The target is the acyl carrier protein from Paenibacillaceae.

Target sequence: MNRMEVLETLKTMIVENLEHTLPDEIHESDRIYEDLGIDSIMVLQLVVYMEEEFHVEVPEEDVDPAVFGTLGSLITFIEQLQAAQTA

Starting binder: SNGNLSRRERRGLERLKQLIKKVLKWIIDDAFELVEERVKDEGLKKELRKEAEELEELAKELAKYEVEDIPDELFEKFQGRVEELGRKVREA

Structure prediction before any mutation:
């Protein structure tokens, strides 16, 4: 999957699964908490949904606040998991 | 929430509990950092710091249980309080 496809999937998960309102336009530079209002528990819920949707497993040791700084850092994390783990 | 949980939703819930329990310290540290750095009104900051302290006490209670043994009410209370604290900081 490319970065835009991952971004759109994340947008859908946030709006539908977390039932969280997002701005009309979102960007990789958007800060997850400060700009989008997504707290640490919501991020962990999102990780669980991502594992199911993208058929990846997140190593618990790799769950790090730095990964969840922006949408872009989260997308990069997903891409790295997909590259390292094949469904 | 979705009401009745499917088998898939129950596995997701168990996974969420695993992740939360693993990073409890980071969740609590983040809560205190948000209060101290993002809340400007000193009266509100004092109130929210107390809520972060209460959240820390709930985290200590969660830490006593294996994931499969965490009481649902305790887990839901913890989740709700993290969400509520985050919302209050954003609105401040």

All structures and binding changes here are predictions from a computational model, not measurements.

The first design makes two mutations in the starting binder, our baseline: Leu16→Phe on helix 1 and Glu83→Asp on helix 3. Predicted affinity falls. Leu16 nestles against the target's Leu44, Gln45 and Val48, while Glu83 only grazes its Asp39. A rigid ring may fit the leucine's space poorly, but the variant cannot be placed reliably on the target, and neither mutation is tested alone.

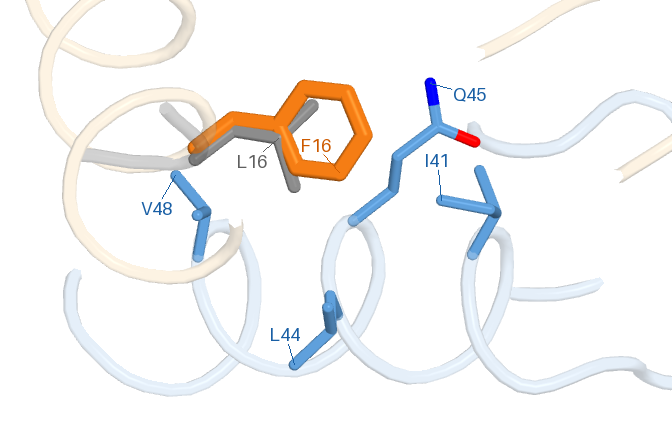
Leu16→Phe beside target Leu44, Gln45 and Val48, with the old side chain gray, the new one orange and the target's residues blue. Dashes in these pictures mark polar contacts in a single prediction; the description keeps to bonds found in a majority of the models.

With Leu19→Phe alone, on helix 1, predicted affinity falls sharply. The leucine rests on the target's Val47, a match of aliphatic side chains. Phenylalanine is also hydrophobic but bulkier; with no trustworthy bound structure, crowding in this setting is only a guess.

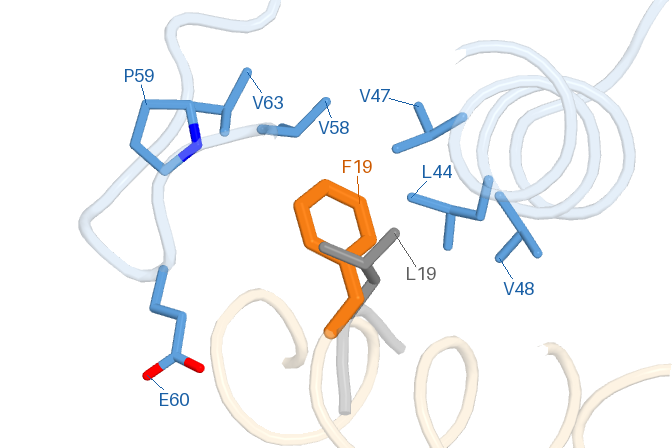
Leu19→Phe among target Leu44, Val47, Val48 and Val63.

Pairing Leu19→Ser with Leu34→Ile, farther along helix 1, brings a large fall in predicted affinity. In the baseline these leucines meet the target's Val47 and Tyr33, respectively. The variant's position is uncertain. A small polar serine should cover valine poorly, though the isoleucine may contribute to the loss.

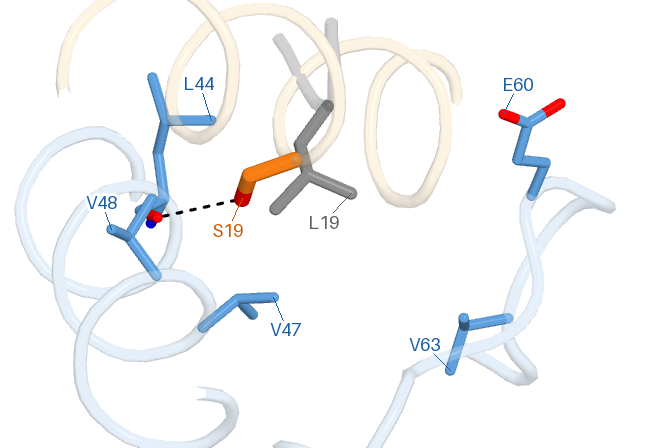
Leu19→Ser near target Leu44, Val47 and Val48.

Next come Val23→Asn on helix 1 and Val82→Tyr on helix 3, and predicted affinity rises greatly. Val23 lies against the target's Leu44 and Val63, which asparagine only brushes. Tyr82 keeps the valine's contact with target Ile41, reaches Asp39, and hydrogen-bonds to Ser40, including its backbone. Elsewhere, the binder's Leu19, Trp26 and Phe78 gain packing. Tyrosine's ring and hydroxyl seem suited to this partly polar patch, but the credit cannot be divided. Both mutations enter the baseline.

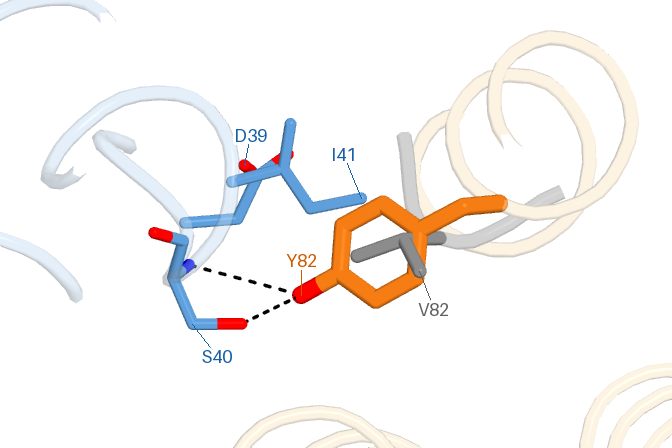
Val82→Tyr with target Asp39, Ser40 and Ile41.

Asn23→Leu makes predicted affinity fall steeply. Where asparagine skims the target's Leu44 and Val63, leucine settles onto Leu44, and the binder's Lys22 and Trp26 pick up contacts too. These gains do not explain the loss. A hydrophobic neighbor does not always call for a hydrophobic side chain, and Asn23 stays.

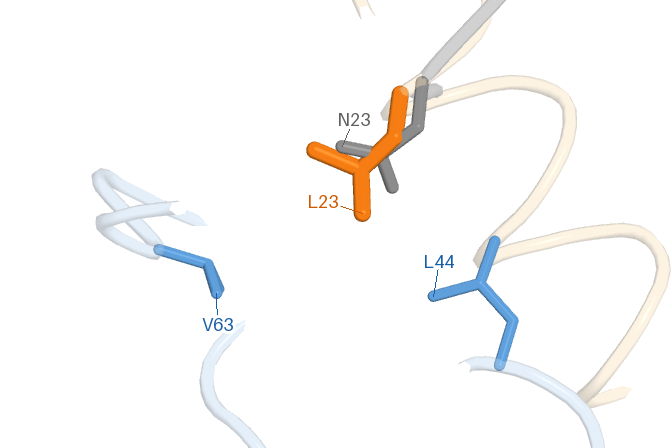
Asn23→Leu next to target Leu44 and Val63.

When Arg15→Tyr on helix 1 accompanies Val89→Ser on helix 3, predicted affinity falls far below the baseline. Arg15 lies along the target's Val48, forms salt bridges with Glu51 and Glu60, and hydrogen-bonds to the backbone of Val58. Tyrosine retains only the Val48 contact. Ser89 gives up just a glancing touch on target Tyr33, so the missing polar network is the likelier cause.

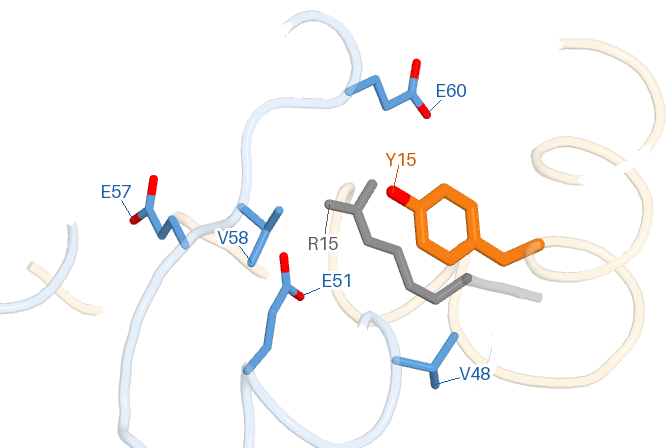
Arg15→Tyr amid target Val48, Glu51, Val58 and Glu60.

For Ile27→Phe, on helix 1, predicted affinity falls. The ring keeps isoleucine's contacts with the target's Ile41 and Leu44 and extends to Ser40 and Pro65. However, the binder's Leu19 loses its hold on target Leu44 and Val47, and polar contacts rearrange earlier in the helix. Extra bulk here may shift the helix at the expense of packing elsewhere.

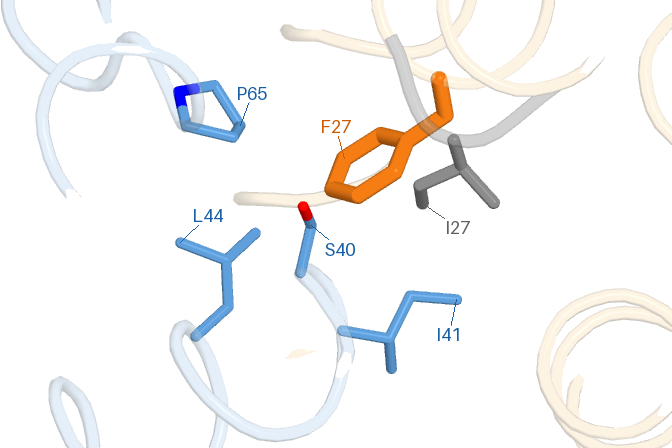
Ile27→Phe with target Ser40, Ile41, Leu44 and Pro65.

A design carrying Leu19→Ala and Arg38→Tyr, both on helix 1, shows a steep fall in predicted affinity. Leu19 covers the target's Leu44 and Val47, whereas alanine hardly reaches the surface. Tyr38 preserves the arginine's contact with target Tyr33 and adds packing and a hydrogen bond with Glu34. The lost hydrophobic cover probably outweighs those additions, though the two effects are not separated.

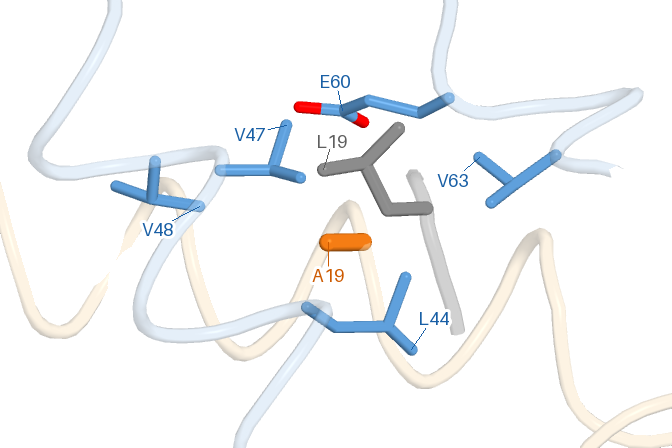
Leu19→Ala near target Leu44, Val47, Val48 and Glu60.

Arg15→Leu and Asn23→Tyr are made together, and predicted affinity falls heavily. Leucine touches the target's Val48 and Glu51 but cannot supply arginine's salt bridges or its hydrogen bond to the backbone. Tyr23 turns a faint contact with target Val63 into packing and a backbone hydrogen bond, while the binder's Trp26 leaves target Val43. Either mutation could be costly, since position 23 is sensitive even on its own.

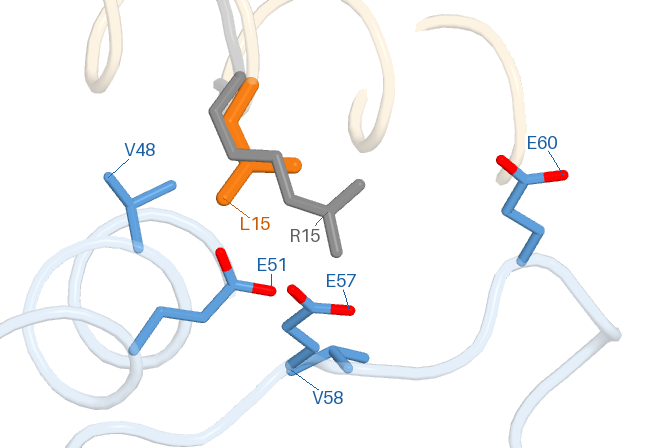
Arg15→Leu beside target Val48, Glu51, Val58 and Glu60.

With Gly12→Arg, early in helix 1, predicted affinity rises. Glycine has no side chain and scarcely meets the target's Val48 and Glu52. Arginine stretches across Val48, Tyr49 and Glu52, forming a salt bridge with the glutamate. Its hydrocarbon stem and positive tip appear to suit a hydrophobic patch with an acidic edge. Arg12 is carried forward.

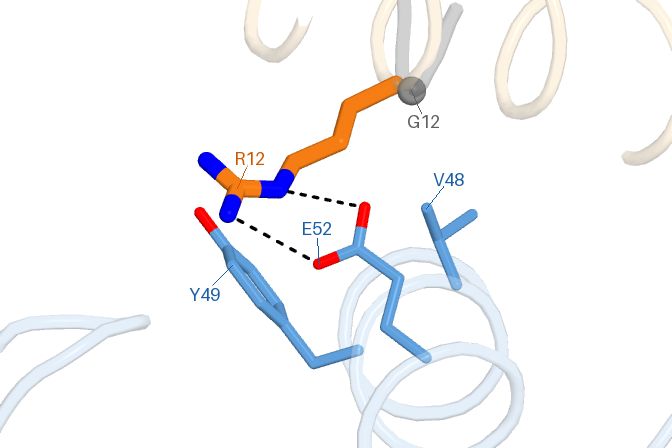
Gly12→Arg with target Val48, Tyr49 and Glu52.

Gln18→Ser, on helix 1, leaves predicted affinity essentially unchanged. Serine hydrogen-bonds to the target's Glu60, which glutamine only grazes. Such a bond competes with bonds to water, which may be why it brings no clear benefit. The baseline keeps Gln18.

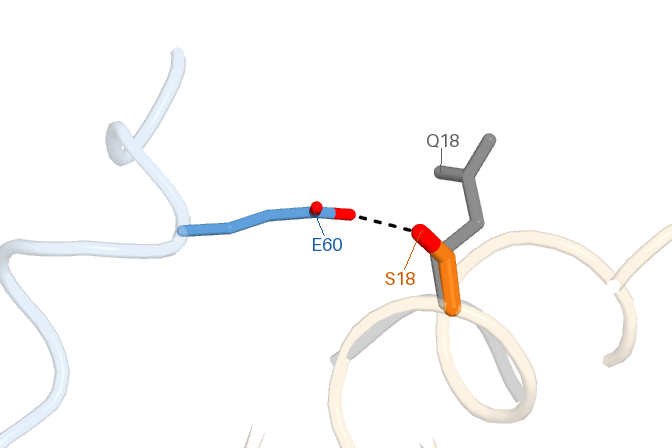
Gln18→Ser beside target Glu60.

Combining Arg15→Glu with Ile27→Phe produces a large fall in predicted affinity, and no dependable bound arrangement emerges. Glutamate puts a negative charge where arginine pairs with the target's Glu51, so repulsion is plausible. Replacing Ile27, which sits on target Ile41 and Leu44, is already unfavorable alone in an earlier design and may add to the damage.

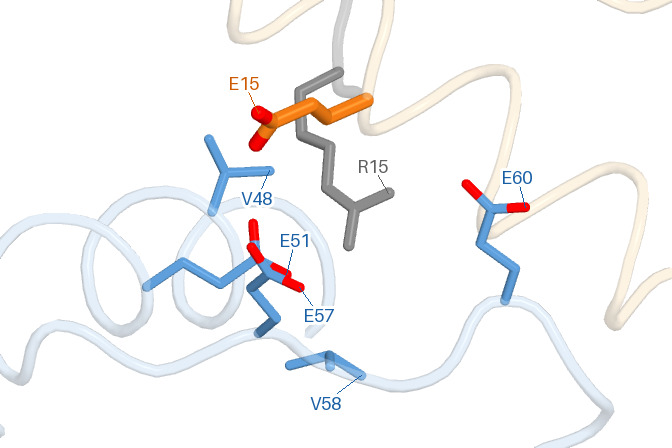
Arg15→Glu near target Val48, Glu51, Glu57 and Glu60.

Under Arg12→Val and Arg38→His, predicted affinity falls. Val12 still meets the target's Val48 and Tyr49 but no longer reaches Glu52. His38 hydrogen-bonds to target Glu34 in place of the arginine's salt bridge and loses contact with Tyr33. Both mutations remove positive charge facing an acidic surface, a reasonable shared explanation.

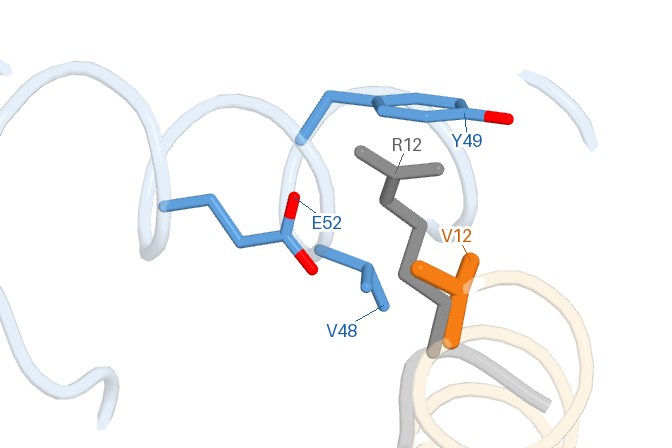
Arg12→Val with target Val48, Tyr49 and Glu52.

Tyr82→Gly and Gly86→Phe lie one turn apart on helix 3, and together they make predicted affinity rise. Phe86 takes over the tyrosine's packing against the target's Asp39 and Ile41, from a position that had no stable contact, while Gly82 only skims Ile41. The binder's Asn23, Trp26 and Asp30 gain contacts, as its Ile20 and Phe78 let go of target Ile41. Removing one ring may make room for the other, so the pair is best read as relocating an aromatic group. Both join the baseline.

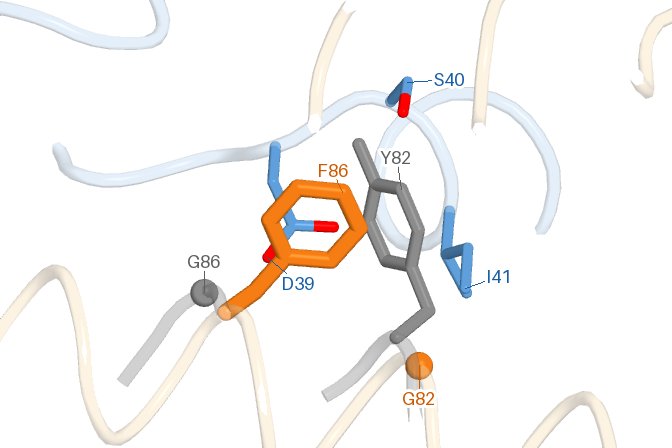
Tyr82→Gly and Gly86→Phe by target Asp39, Ser40 and Ile41.

After Arg12→Tyr and Trp26→Phe on helix 1, predicted affinity falls. Tyr12 holds on to the target's Val48 and Tyr49 but forfeits the Glu52 salt bridge. Trp26 spans target Ser40, Val43, Leu44, Val63 and Pro65; the smaller phenylalanine reaches only Ser40 and Pro65. The binder's Asp30 also loses its hydrogen bond to the target's Ser40 backbone. Lost charge pairing and reduced hydrophobic cover may both matter.

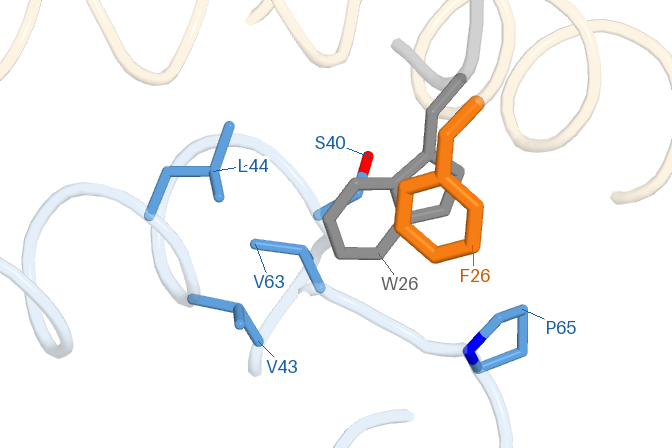
Trp26→Phe among target Ser40, Val43, Leu44, Val63 and Pro65.

Arg15→Phe comes with Ile27→Arg, and predicted affinity falls sharply. The model finds no convincing placement, so we can reason only from the old contacts. Phenylalanine cannot form salt bridges with the target's Glu51 and Glu60, and the new arginine brings charge toward its nonpolar Ile41 and Leu44. Each looks chemically mismatched.

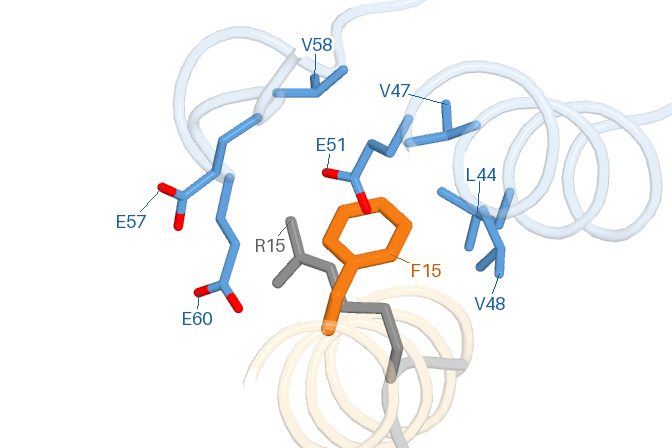
Arg15→Phe, laid onto the earlier design's pose, with target Val48, Glu51, Val58 and Glu60.

Leu19→Phe is now made on the current baseline, and predicted affinity holds roughly steady. The ring keeps leucine's contacts with the target's Leu44 and Val47 and spreads to Val48, Glu51, Val58, Glu60 and Val63, without a clear gain. The same mutation is very costly in the starting binder, so its effect depends on the surrounding sequence, perhaps because the intervening mutations steady the interface. Leu19 stays.

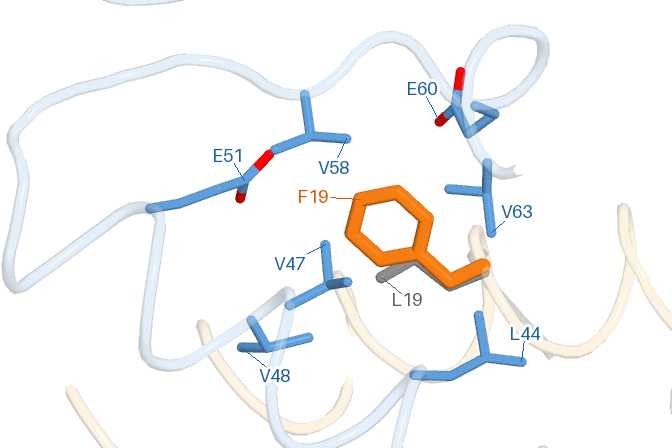
Leu19→Phe amid target Leu44, Val47, Val48, Glu51 and Val58.

The pair Arg8→Tyr and Trp26→Tyr, on helix 1, gives a fall in predicted affinity. Arg8 only brushes the target's Glu52, and its replacement makes no lasting contact. Tyr26 retains target Ser40 and Pro65 but abandons Val43, Leu44 and Val63, while the binder's Ile27 and Asp30 lose contacts as well. The resemblance to Phe26 suggests that tryptophan's larger ring system matters, although neither design isolates it.

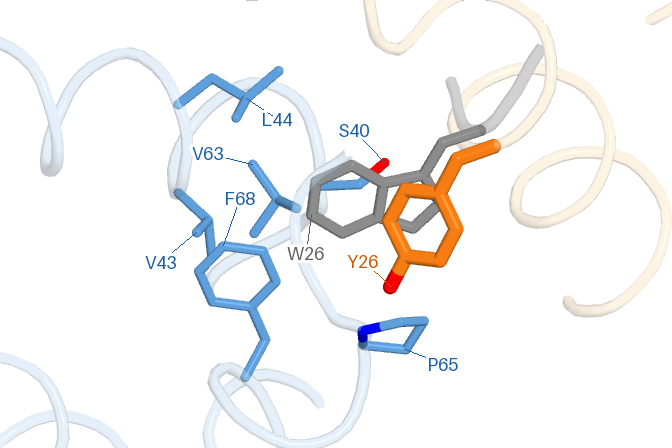
Trp26→Tyr with target Ser40, Val43, Leu44, Val63 and Pro65.

With Leu34→Phe, predicted affinity stays about level. Either side chain leans on the target's Tyr33, suggesting some freedom in the shape of the hydrophobic group there. The binder's Lys22, Trp26 and Asp30 shed some contact without an evident penalty. Leu34 is retained.

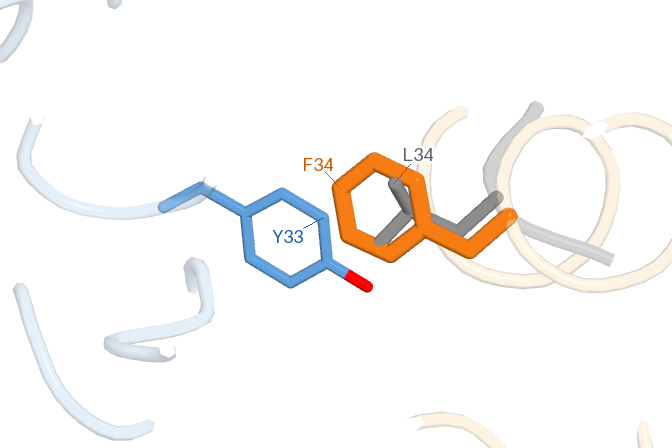
Leu34→Phe next to target Tyr33.

The best design overall is the baseline established by Tyr82→Gly and Gly86→Phe. It differs from the start by Gly12→Arg, Val23→Asn, Val82→Gly and Gly86→Phe. Its predicted affinity is far higher than the starting binder's, and its interface is modelled with confidence.

Final binder: SNGNLSRRERRRLERLKQLIKKNLKWIIDDAFELVEERVKDEGLKKELRKEAEELEELAKELAKYEVEDIPDELFEKFQGRGEELFRKVREA

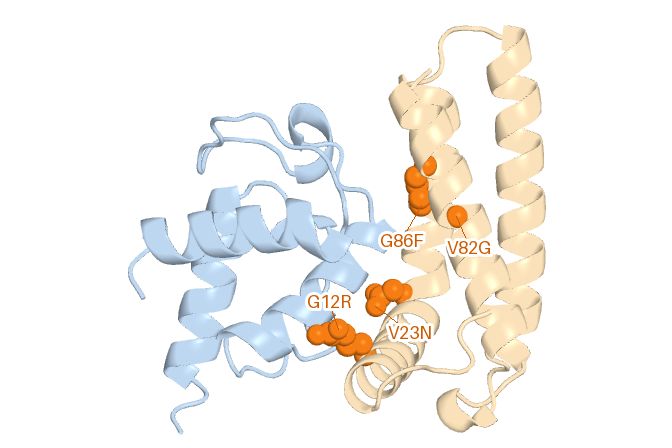
The whole final complex, with the target pale blue, the binder pale orange and the side chains that differ from the start as orange spheres.

For this target, the predictions favor a helix that covers a hydrophobic strip and presents positive charge to its acidic border. The binder's Leu16, Leu19 and Ile27 supply aliphatic packing over the target's Ile41, Leu44, Val47 and Val48. Tryptophan at binder position 26 reaches across target Val43, Leu44, Val63 and Pro65 as the smaller rings do not. Arginine is favored at binder position 12, facing target Glu52, and at 15, facing target Glu51 and Glu60. Every design replacing Arg15 loses much predicted affinity, although each also carries another mutation.

On helix 3, the predictions favor an aromatic ring against the target's Asp39 and Ile41, with the binder's Phe86 and Gly82 preferred to Tyr82 and Gly86. Supporting contacts in the final model join binder Asp30 to target Ser40, and binder Arg90 to target Asp39. Binder position 18 tolerates serine, and 34 tolerates phenylalanine.

Within the binder, the predictions argue against leucine in place of Asn23 and phenylalanine in place of Ile27. Paired mutations also caution against small side chains at 19, smaller rings at 26, and loss of the positive charge at 12 or 15. Phenylalanine at 19 is tolerated only in the later background. Added contacts alone are a poor guide to predicted affinity, so judge each side chain by its chemical fit and by what happens to its neighbors' packing.